Side-chain changes in a nanobody designed against the protease Prp

The starting design is a 122-residue nanobody (VHH) modelled against Prp, a ribosomal processing cysteine protease from Acetoanaerobium. Every structure and every change in binding described here is computed, not measured.

Target sequence: MVKIVLKFKKNDINGVEISGHANSSEYGQDIVCASISGITQTILLGLIDILDGNIEYKIESGYLYFKLPDDLEPSMLEKVQVLTNTLRLGLDNIKENYSDYIYIRKEEV

Starting design: QVQLVESGGALVQPGGSLRLSCAASGFISDVTIMRWYRQAPGKEREWVAGIIVTFDYTSYEDSVEGRFTISRDDARNTVYLQMNSLKPEDTAVYYCTKRDARVQTKPSPPYWGQGTQVTVSS

Modelled complex:
């Protein structure tokens, strides 16, 4: 079971925490783990790049999180929101096709 | 205490090559991002190349892509900038920067080296 926590500040994703995506021994769950890992790390790479490393994150085997900095300029916030909304759409789409393997929780910060 | 030391700047003819070194006092594995910048006389400092250490992802400014290559040697805690096919417009003071993984709660400036002079002239 891959567990995903989407952390919101008002209507915007402020952070993401993902666990359980590395230990897949079953057919089907390994596809889900690879898909989640691929999309999440791609989005995080983009966030690190546009924020010039001003982002809190951690990547370990079967664990990933990131937290956006506070008080971003409006133009930067717009770019960040494109990336974080794409991540949410991708995770929701994977969940729709593999609901038995994925749990998504939404939290307010 | 000194966090970064650049070296390898020299006078070289157009078409020549140089390798710049950026030696870090700490472990490269504890670094989030390292970047090379340059500043020509009378111009603003510009980004040249960078590496996002966690992903081993390298990127380059358009005018140097294909000519410059960034690489790392974790055993020596050093990042290199290999500069090939050098042009007069590459003349500048070159700086390396790093941002450590431990800078978490608020934005802080990256560490900067002191710079190394590269001169491309016949």
């Amino acid at each position: 079971m891959v567990k995903i926590v989407l952390k919101f500040k008002k209507n915007d994703i402020n952070g993401v925490e993902i666990s359980g995506h590395a230990n897949s021994s079953e057919y089907g769950q390994d596809i889900v783990c690879a898909s989640i890992s691929g999309i999440t790390q791609t989005i995080l790479l983009g966030l690190i790049d546009i924020l010039d490393g001003n982002i809190e994150y951690k990547i370990e085997s079967g664990y990933l999180y990131f937290k956006l900095p506070d008080d971003l300029e409006p133009s930067m916030l717009e770019k960040v929101q494109v990336l974080t909304n794409t991540l949410r759409l991708g995770l929701d789409n994977i969940k729709e096709n593999y609901s038995d393997y994925i749990y998504i929780r939404k939290e307010e910060v | 205490q000194v966090q970064l030391v650049e070296s390898g700047g020299a006078l070289v003819q157009p078409g020549g090559s140089l390798r710049l070194s950026c030696a870090a006092s700490g472990f490269i594995s504890d670094v989030t991002i390292m970047r090379w910048y340059r500043q020509a006389p009378g111009k603003e400092r510009e980004w040249v190349a960078g590496i996002i250490v966690t992903f081993d992802y390298t990127s380059y400014e358009d005018s140097v892509e294909g000519r410059f290559t960034i690489s790392r040697d974790d055993a020596r805690n050093t990042v290199y900038l290999q500069m090939n096919s050098l042009k007069p417009e590459d003349t500048a003071v070159y700086y390396c920067t790093k941002r450590d993984a431990r800078v978490q709660t608020k934005p802080s400036p990256p560490y900067w080296g002191q710079g190394t002079q590269v001169t491309v002239s016949s």

Numbering runs sequentially along each chain and follows no antibody scheme. The nanobody sits across a target helix, the loop after it and the next strand. In its CDR2 loop, Phe55 lies against the target's Gln41, Leu44, Leu45, Ile48 and Ile59, a largely hydrophobic patch. Arg35 of CDR1 and Arg99 of CDR3 face an acidic patch formed by target Asp49 and Asp52. Both chains have a Tyr57: the binder's rests on target Leu45, while the target's meets binder Thr32 and Thr54.

Each round mutates the parent sequence, meaning the best design so far, and is judged against it.

1. R35K + R99W. Binder Arg35 forms salt bridges with target Asp49 and Asp52, while Arg99 pairs with Asp52, touches Gly53 and hydrogen-bonds to Asn54. The mutations are predicted to weaken binding. The variant cannot be placed reliably, so its contacts are unknown. Tryptophan removes a positive charge and lysine lacks arginine's broad hydrogen-bonding head, so either could suit the acidic patch less well.

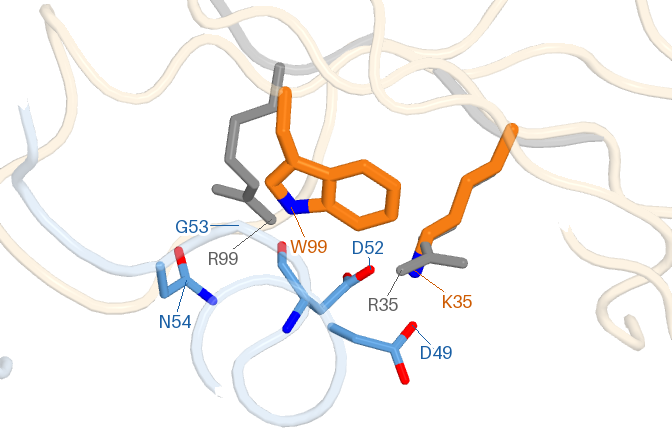
R35K + R99W laid onto the parent's pose near target Asp49, Asp52, Gly53 and Asn54, with old side chains gray, new ones orange and target residues blue. These views use one predicted model apiece and draw its polar contacts as dashes; the text goes by what most predictions agree on, which may be fewer bonds.

2. T32M + P107S. Binder Thr32 lies against target Tyr57, and Pro107 in CDR3 only grazes target Asn54. This variant is inferior by the score, and its position on the target is uncertain. Methionine may be too long for the space beside the ring, or losing proline may loosen CDR3.

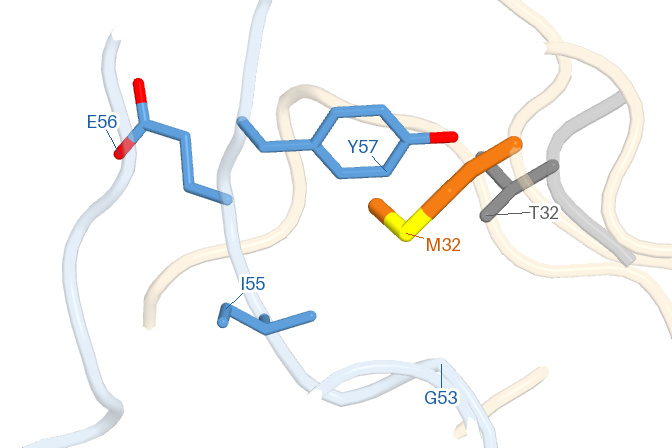
T32M beside target Gly53, Ile55, Glu56 and Tyr57.

3. T32F + P107Q. The same binder residues change, Thr32 at target Tyr57 and Pro107 at the edge of target Asn54. The pair is predicted to be damaging. No dependable model shows whether the new ring meets the tyrosine. Bulk at position 32 could be the trouble, but this round and the previous one both also remove the proline.

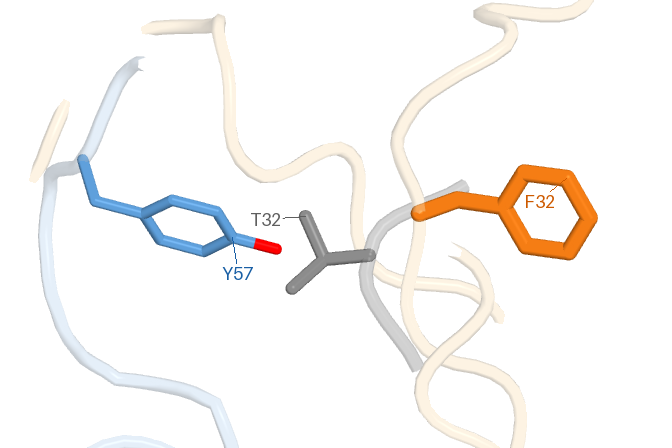
T32F next to target Tyr57.

4. T54P + Q104G. Binder Thr54 touches target Tyr57 and hydrogen-bonds to it, whereas Gln104 has no regular partner. Binding is predicted to weaken, and no trustworthy pose emerges. Proline restricts the backbone and lacks an amide hydrogen, so it may distort CDR2, though the added flexibility of glycine in CDR3 could also matter.

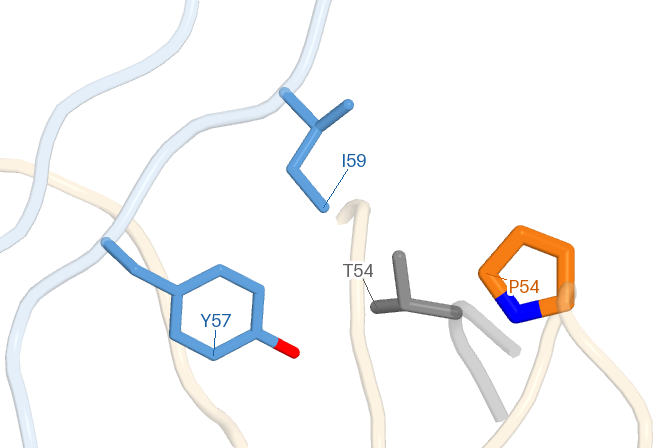
T54P overlaid on the parent's pose, with target Tyr57 and Ile59.

5. T32S + T54P. Both binder threonines lean on target Tyr57. The result is inferior by the score, with contacts that cannot be read. Proline at 54 is common to this round and the last, which adds to the suspicion against it, but serine also gives up a methyl group that may help at position 32.

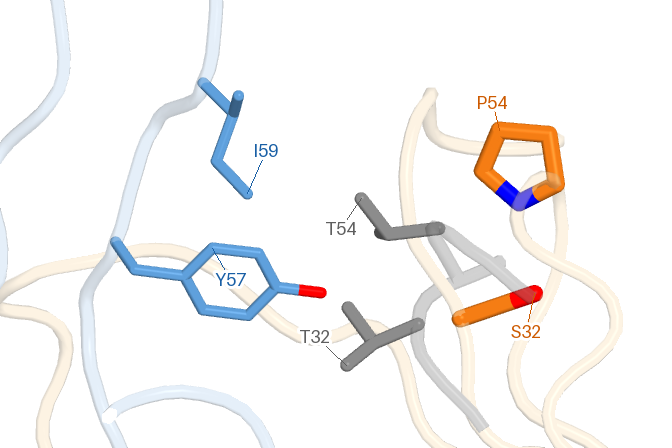
T32S + T54P set onto the parent's pose beside target Tyr57 and Ile59.

6. T105G + P110K. Neither Thr105 nor Pro110, both in the binder's CDR3, keeps a contact with the target. The mutations are predicted to strengthen binding greatly, and the variant becomes the parent sequence. Lys110 forms a salt bridge with target Asp52, and Gly105 brushes target Glu56. Binder Arg102, itself unchanged, now hydrogen-bonds to target Asn54 and lies along Ile55 and Glu56. The added charge plausibly suits the acidic patch while a freer backbone lets CDR3 settle along the strand, although the share of each mutation is unknown.

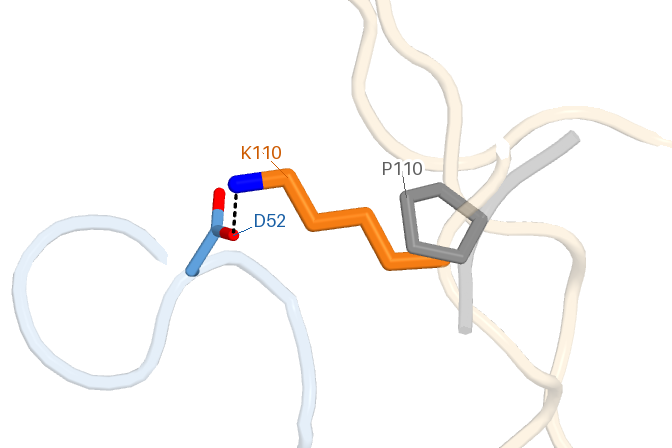
P110K with target Asp52.

7. I33L + S108Q. Binder Ile33 sits against Asp52 and Gly53 in the target's loop, and Ser108 makes no lasting contact. The variant is superior by the score, so both mutations are carried forward. Leu33 touches the same residues, and Gln108 finds no steady partner. The gains lie elsewhere: binder Val31 and Ala101 reach target Tyr57, and Thr54 reaches target Ile59. This suggests a small adjustment in how the loops sit, which cannot be assigned to either mutation alone.

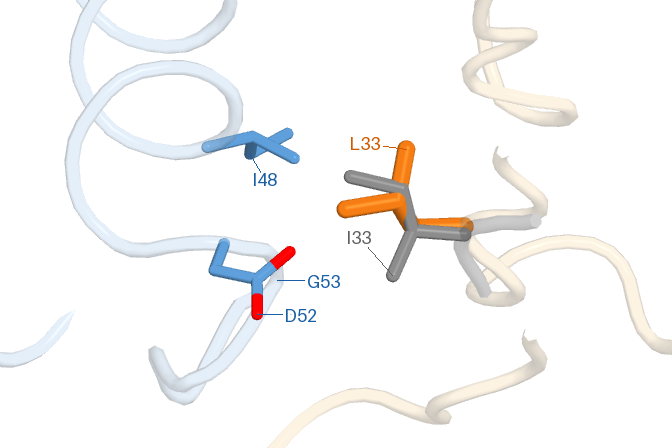
I33L near target Ile48, Asp52 and Gly53.

8. R35K + Y57R. Binder Arg35 bridges target Asp49 and Asp52 and also hydrogen-bonds to the Asp49 backbone, while the binder's Tyr57 rests on target Leu45. Together the mutations are predicted to be damaging. Arg57 still touches Leu45, but Lys35 keeps only the salt bridge to Asp52. Charge alone appears insufficient here, probably because arginine's guanidinium group can span neighbouring acids in a way that lysine's amine cannot. Loss of the aromatic ring may contribute too.

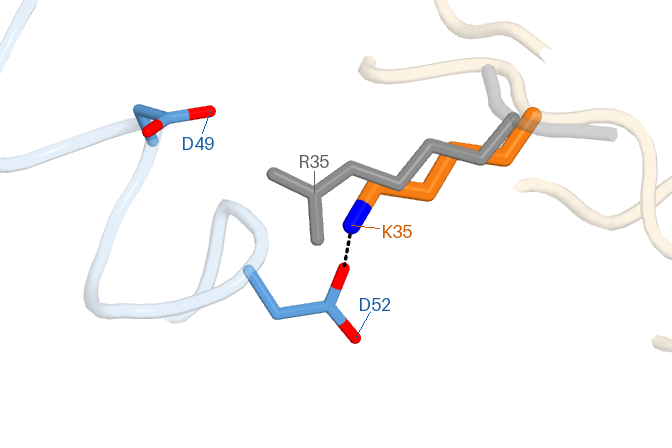
R35K facing target Asp49 and Asp52.

9. V31I + V103L. Binder Val31 contacts target Tyr57, and Val103 skims target Glu56. By the score, the variant is far inferior, and it has no reliable pose. Each side chain grows by only one carbon. Crowding at Tyr57 is possible, but the known contacts do not explain so large an effect.

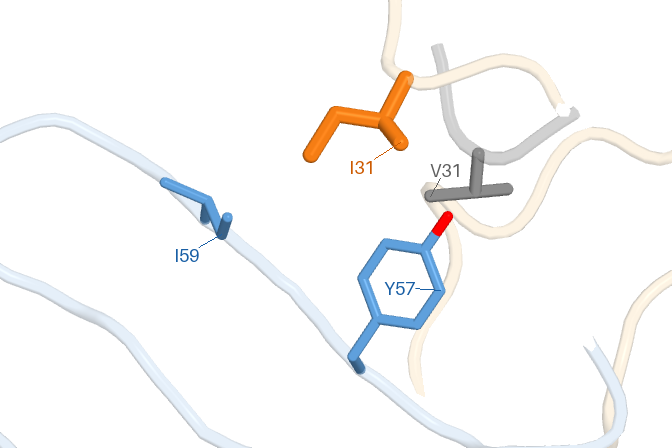
V31I alongside target Tyr57 and Ile59.

10. V31A + R35E. Binder Val31 lies on target Tyr57, and Arg35 pairs with target Asp49 and Asp52. Binding is predicted to weaken sharply, leaving no credible placement. Glutamate would put a negative charge opposite the aspartates, so repulsion is the likeliest reason, although alanine may also be too short to reach the tyrosine.

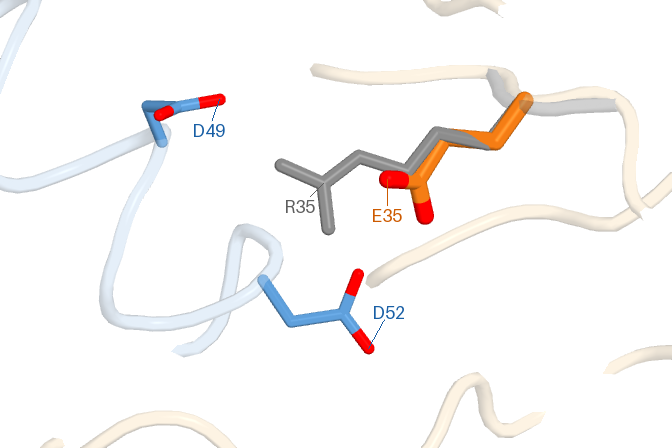
R35E superimposed on the parent's pose, with target Asp49 and Asp52.

11. L33V + F55W. Binder Leu33 touches target Asp52 and Gly53, and Phe55 occupies the hydrophobic patch between helix and strand. The combination is inferior by the score. Trp55 keeps the same neighbours and adds a hydrogen bond to target Gln41, but Val33 touches only Gly53, and binder Thr54 loses target Ile59. The larger ring may nudge CDR2 out of place. An extra hydrogen bond does not guarantee a better design.

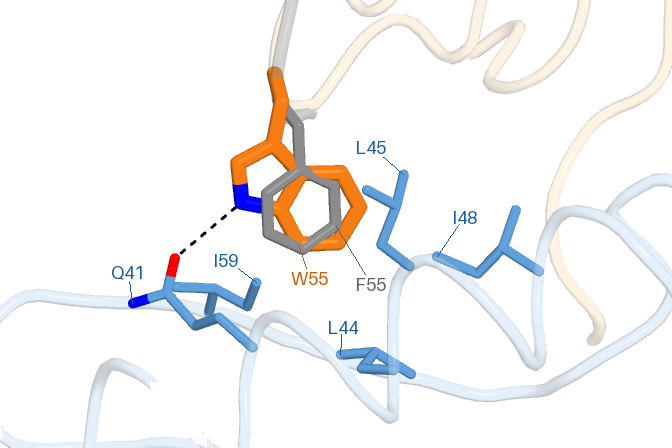
F55W among target Gln41, Leu44, Leu45, Ile48 and Ile59.

12. I52N + G105E. In the parent sequence, binder Ile52 meets target Ile48, and the Gly105 backbone hydrogen-bonds to target Glu56. These mutations are predicted to be severely damaging. With the pose unresolved, chemistry offers possible causes at both sites: asparagine brings a polar group to a hydrophobic contact, and glutamate both stiffens the backbone relative to glycine and sets one acid near another.

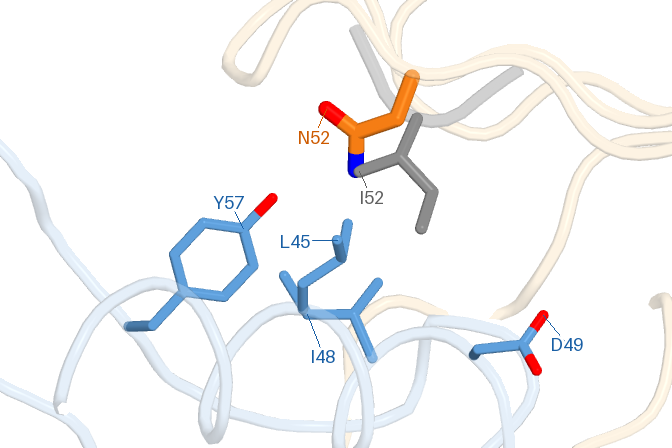
I52N placed on the parent's pose among target Leu45, Ile48, Asp49 and Tyr57.

13. T54M + A101L. Binder Thr54 hydrogen-bonds to target Tyr57 and touches both it and Ile59, and Ala101 also lies against that tyrosine. The variant is far inferior by the score and cannot be positioned with confidence. Both replacements are larger, so they may overfill the space around the target's ring.

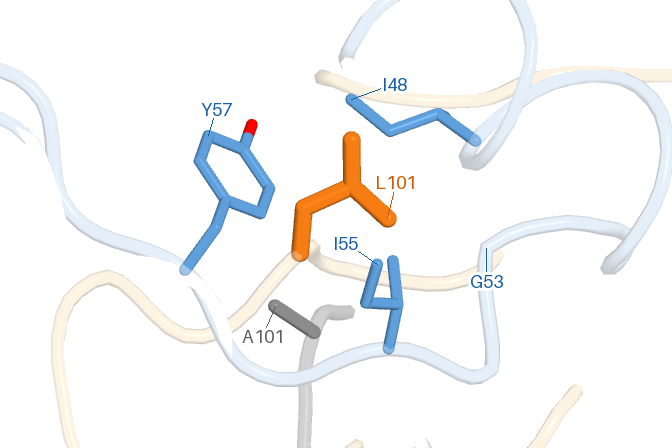
A101L with target Ile48, Gly53, Ile55 and Tyr57.

14. F55H + R102Y. Binder Phe55 covers the hydrophobic patch. Arg102 by now runs along target Asn54, Ile55, Glu56 and Pro69, with a hydrogen bond to Asn54, a backbone pairing with Ile55 and a salt bridge to Asp71. Much weaker binding is predicted. His55 retains only target Leu45, and Tyr102 stays by Asn54, Ile55 and Glu56 but loses Pro69, the backbone pairing and the salt bridge. Binder Thr32 replaces Val31 against target Tyr57, and Thr54 leaves Ile59. Histidine is probably too polar for the patch, and tyrosine offers Asp71 no charge.

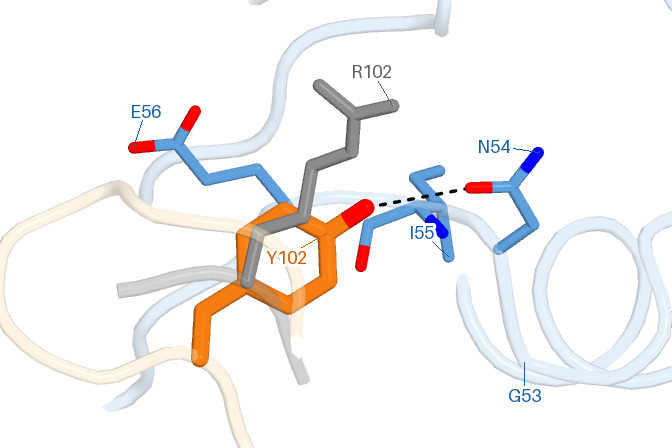
R102Y near target Gly53, Asn54, Ile55 and Glu56, with the parent laid onto the variant's pose.

15. I52M + R102S. Binder Ile52 contacts target Ile48, while Arg102 stretches from target Asn54 to Asp71. The pair is predicted to be highly damaging. Met52 reaches target Leu45 and Asp49 as well as Ile48, but Ser102 merely grazes target Tyr57. Binder Arg99 also loses its salt bridge to target Asp52, against which Lys110 now presses. Serine is probably too short to do arginine's work, and methionine's wider reach does not compensate.

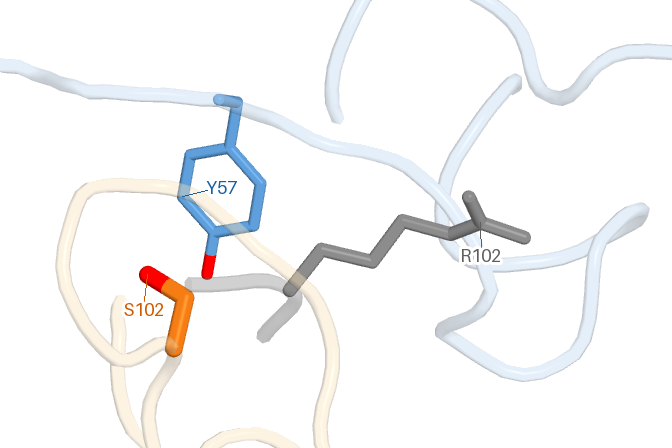
R102S and target Tyr57, with the parent overlaid on the variant's pose.

16. L33V + T54V. Binder Leu33 rests on target Asp52 and Gly53, and Thr54 contacts target Tyr57 and Ile59, hydrogen-bonding to the tyrosine. The mutations are predicted to be advantageous, and both enter the parent sequence. Val33 touches only Gly53. Val54 keeps both neighbours without the hydrogen bond, while the backbone of binder Val31 gains one to target Tyr57. Unlike proline or methionine, valine preserves threonine's shape, and its nonpolar surface may suit this spot better. L33V also appears in round 11, so the opposite outcomes probably reflect its partner mutations.

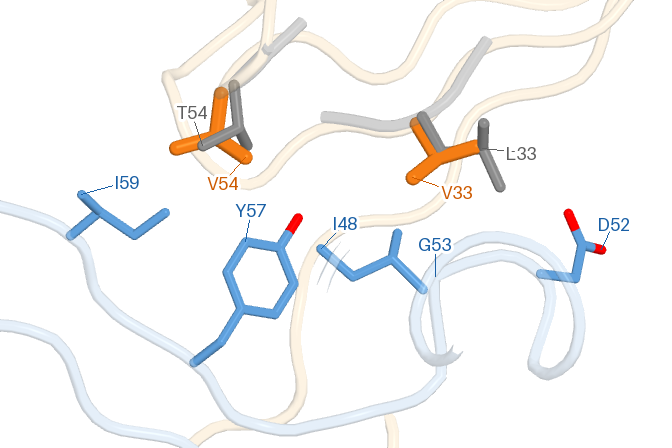
L33V + T54V with target Ile48, Asp52, Gly53, Tyr57 and Ile59.

17. A101I + R102Y. Binder Ala101 sits against target Tyr57, and Arg102 holds its network from target Asn54 to Asp71. This variant is greatly inferior by the score. Ile101 lies on target Ile55 and Glu56 instead, and Tyr102 hardly reaches Glu56. Binder Val31 loses its hold on target Tyr57, and Gln104 loses a backbone hydrogen bond to Glu56. Tyr102 keeps more contact in round 14, which hints that bulk at 101 displaces the loop.

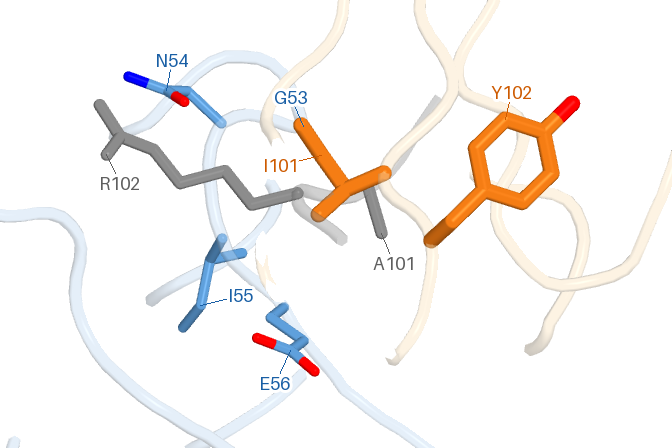
A101I + R102Y by target Gly53, Asn54, Ile55 and Glu56, with the parent superimposed on the variant's pose.

18. R99Q + R102H. Binder Arg99 engages both the charge and the backbone of target Asp52 and touches Gly53 and Asn54, while Arg102 passes along target Ile55 and Glu56 to Pro69 and Asp71. The mutations are predicted to weaken binding greatly. Gln99 stays on Gly53 and Asn54, hydrogen-bonding to the latter, and His102 keeps Asn54, Ile55 and Glu56, including the backbone pairing. Much of the packing survives while the salt bridges vanish, suggesting that charge and reach matter at one or both positions.

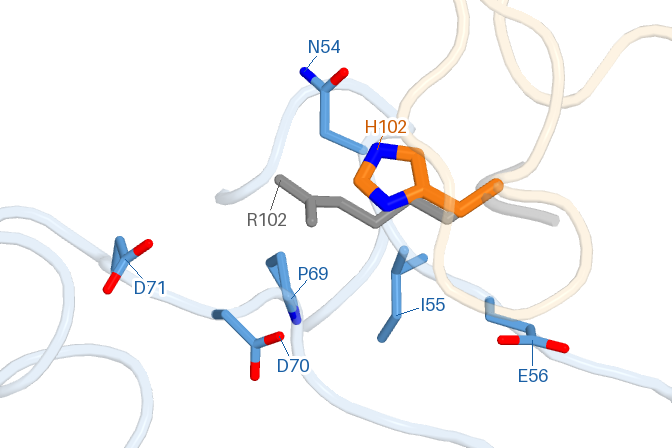
R102H among target Asn54, Ile55, Glu56, Pro69, Asp70 and Asp71.

The best design overall is the variant from round 16, which differs from the start by I33V + T54V + T105G + S108Q + P110K. It is far superior to the start by the score, and its interface is modelled with confidence.

Final design: QVQLVESGGALVQPGGSLRLSCAASGFISDVTVMRWYRQAPGKEREWVAGIIVVFDYTSYEDSVEGRFTISRDDARNTVYLQMNSLKPEDTAVYYCTKRDARVQGKPQPKYWGQGTQVTVSS

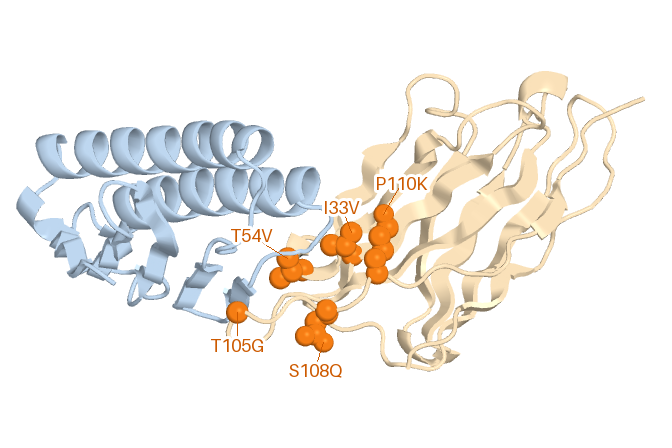
The whole final complex, with the target pale blue, the binder pale orange and the side chains that differ from the start as orange spheres.

Against this target, the predictions favor long, positively charged side chains facing the acids: binder Arg35 at target Asp49 and Asp52, Arg99 and Lys110 at Asp52, and Arg102 at Asp71. Every variant that replaces one of these arginines fares worse, even when lysine preserves the charge at 35.

On the hydrophobic surface they favor a close nonpolar fit, with binder Phe55 between helix and strand, Ile52 on target Ile48, and the binder's Tyr57 on target Leu45. Around the target's Tyr57 they prefer the compact Val31, Val54 and Ala101. Binder position 33 accommodates leucine or valine beside target Gly53, and Gly105 belongs to a CDR3 whose backbone lies close enough to hydrogen-bond to target Glu56.

The predictions disfavor acids at binder positions 35 and 105, polar residues at 52 and 55, proline at 54, and extra bulk at 31, 32, 54, 55 and 101. Because every round changes two residues, these preferences are inferences, firmest where several variants agree.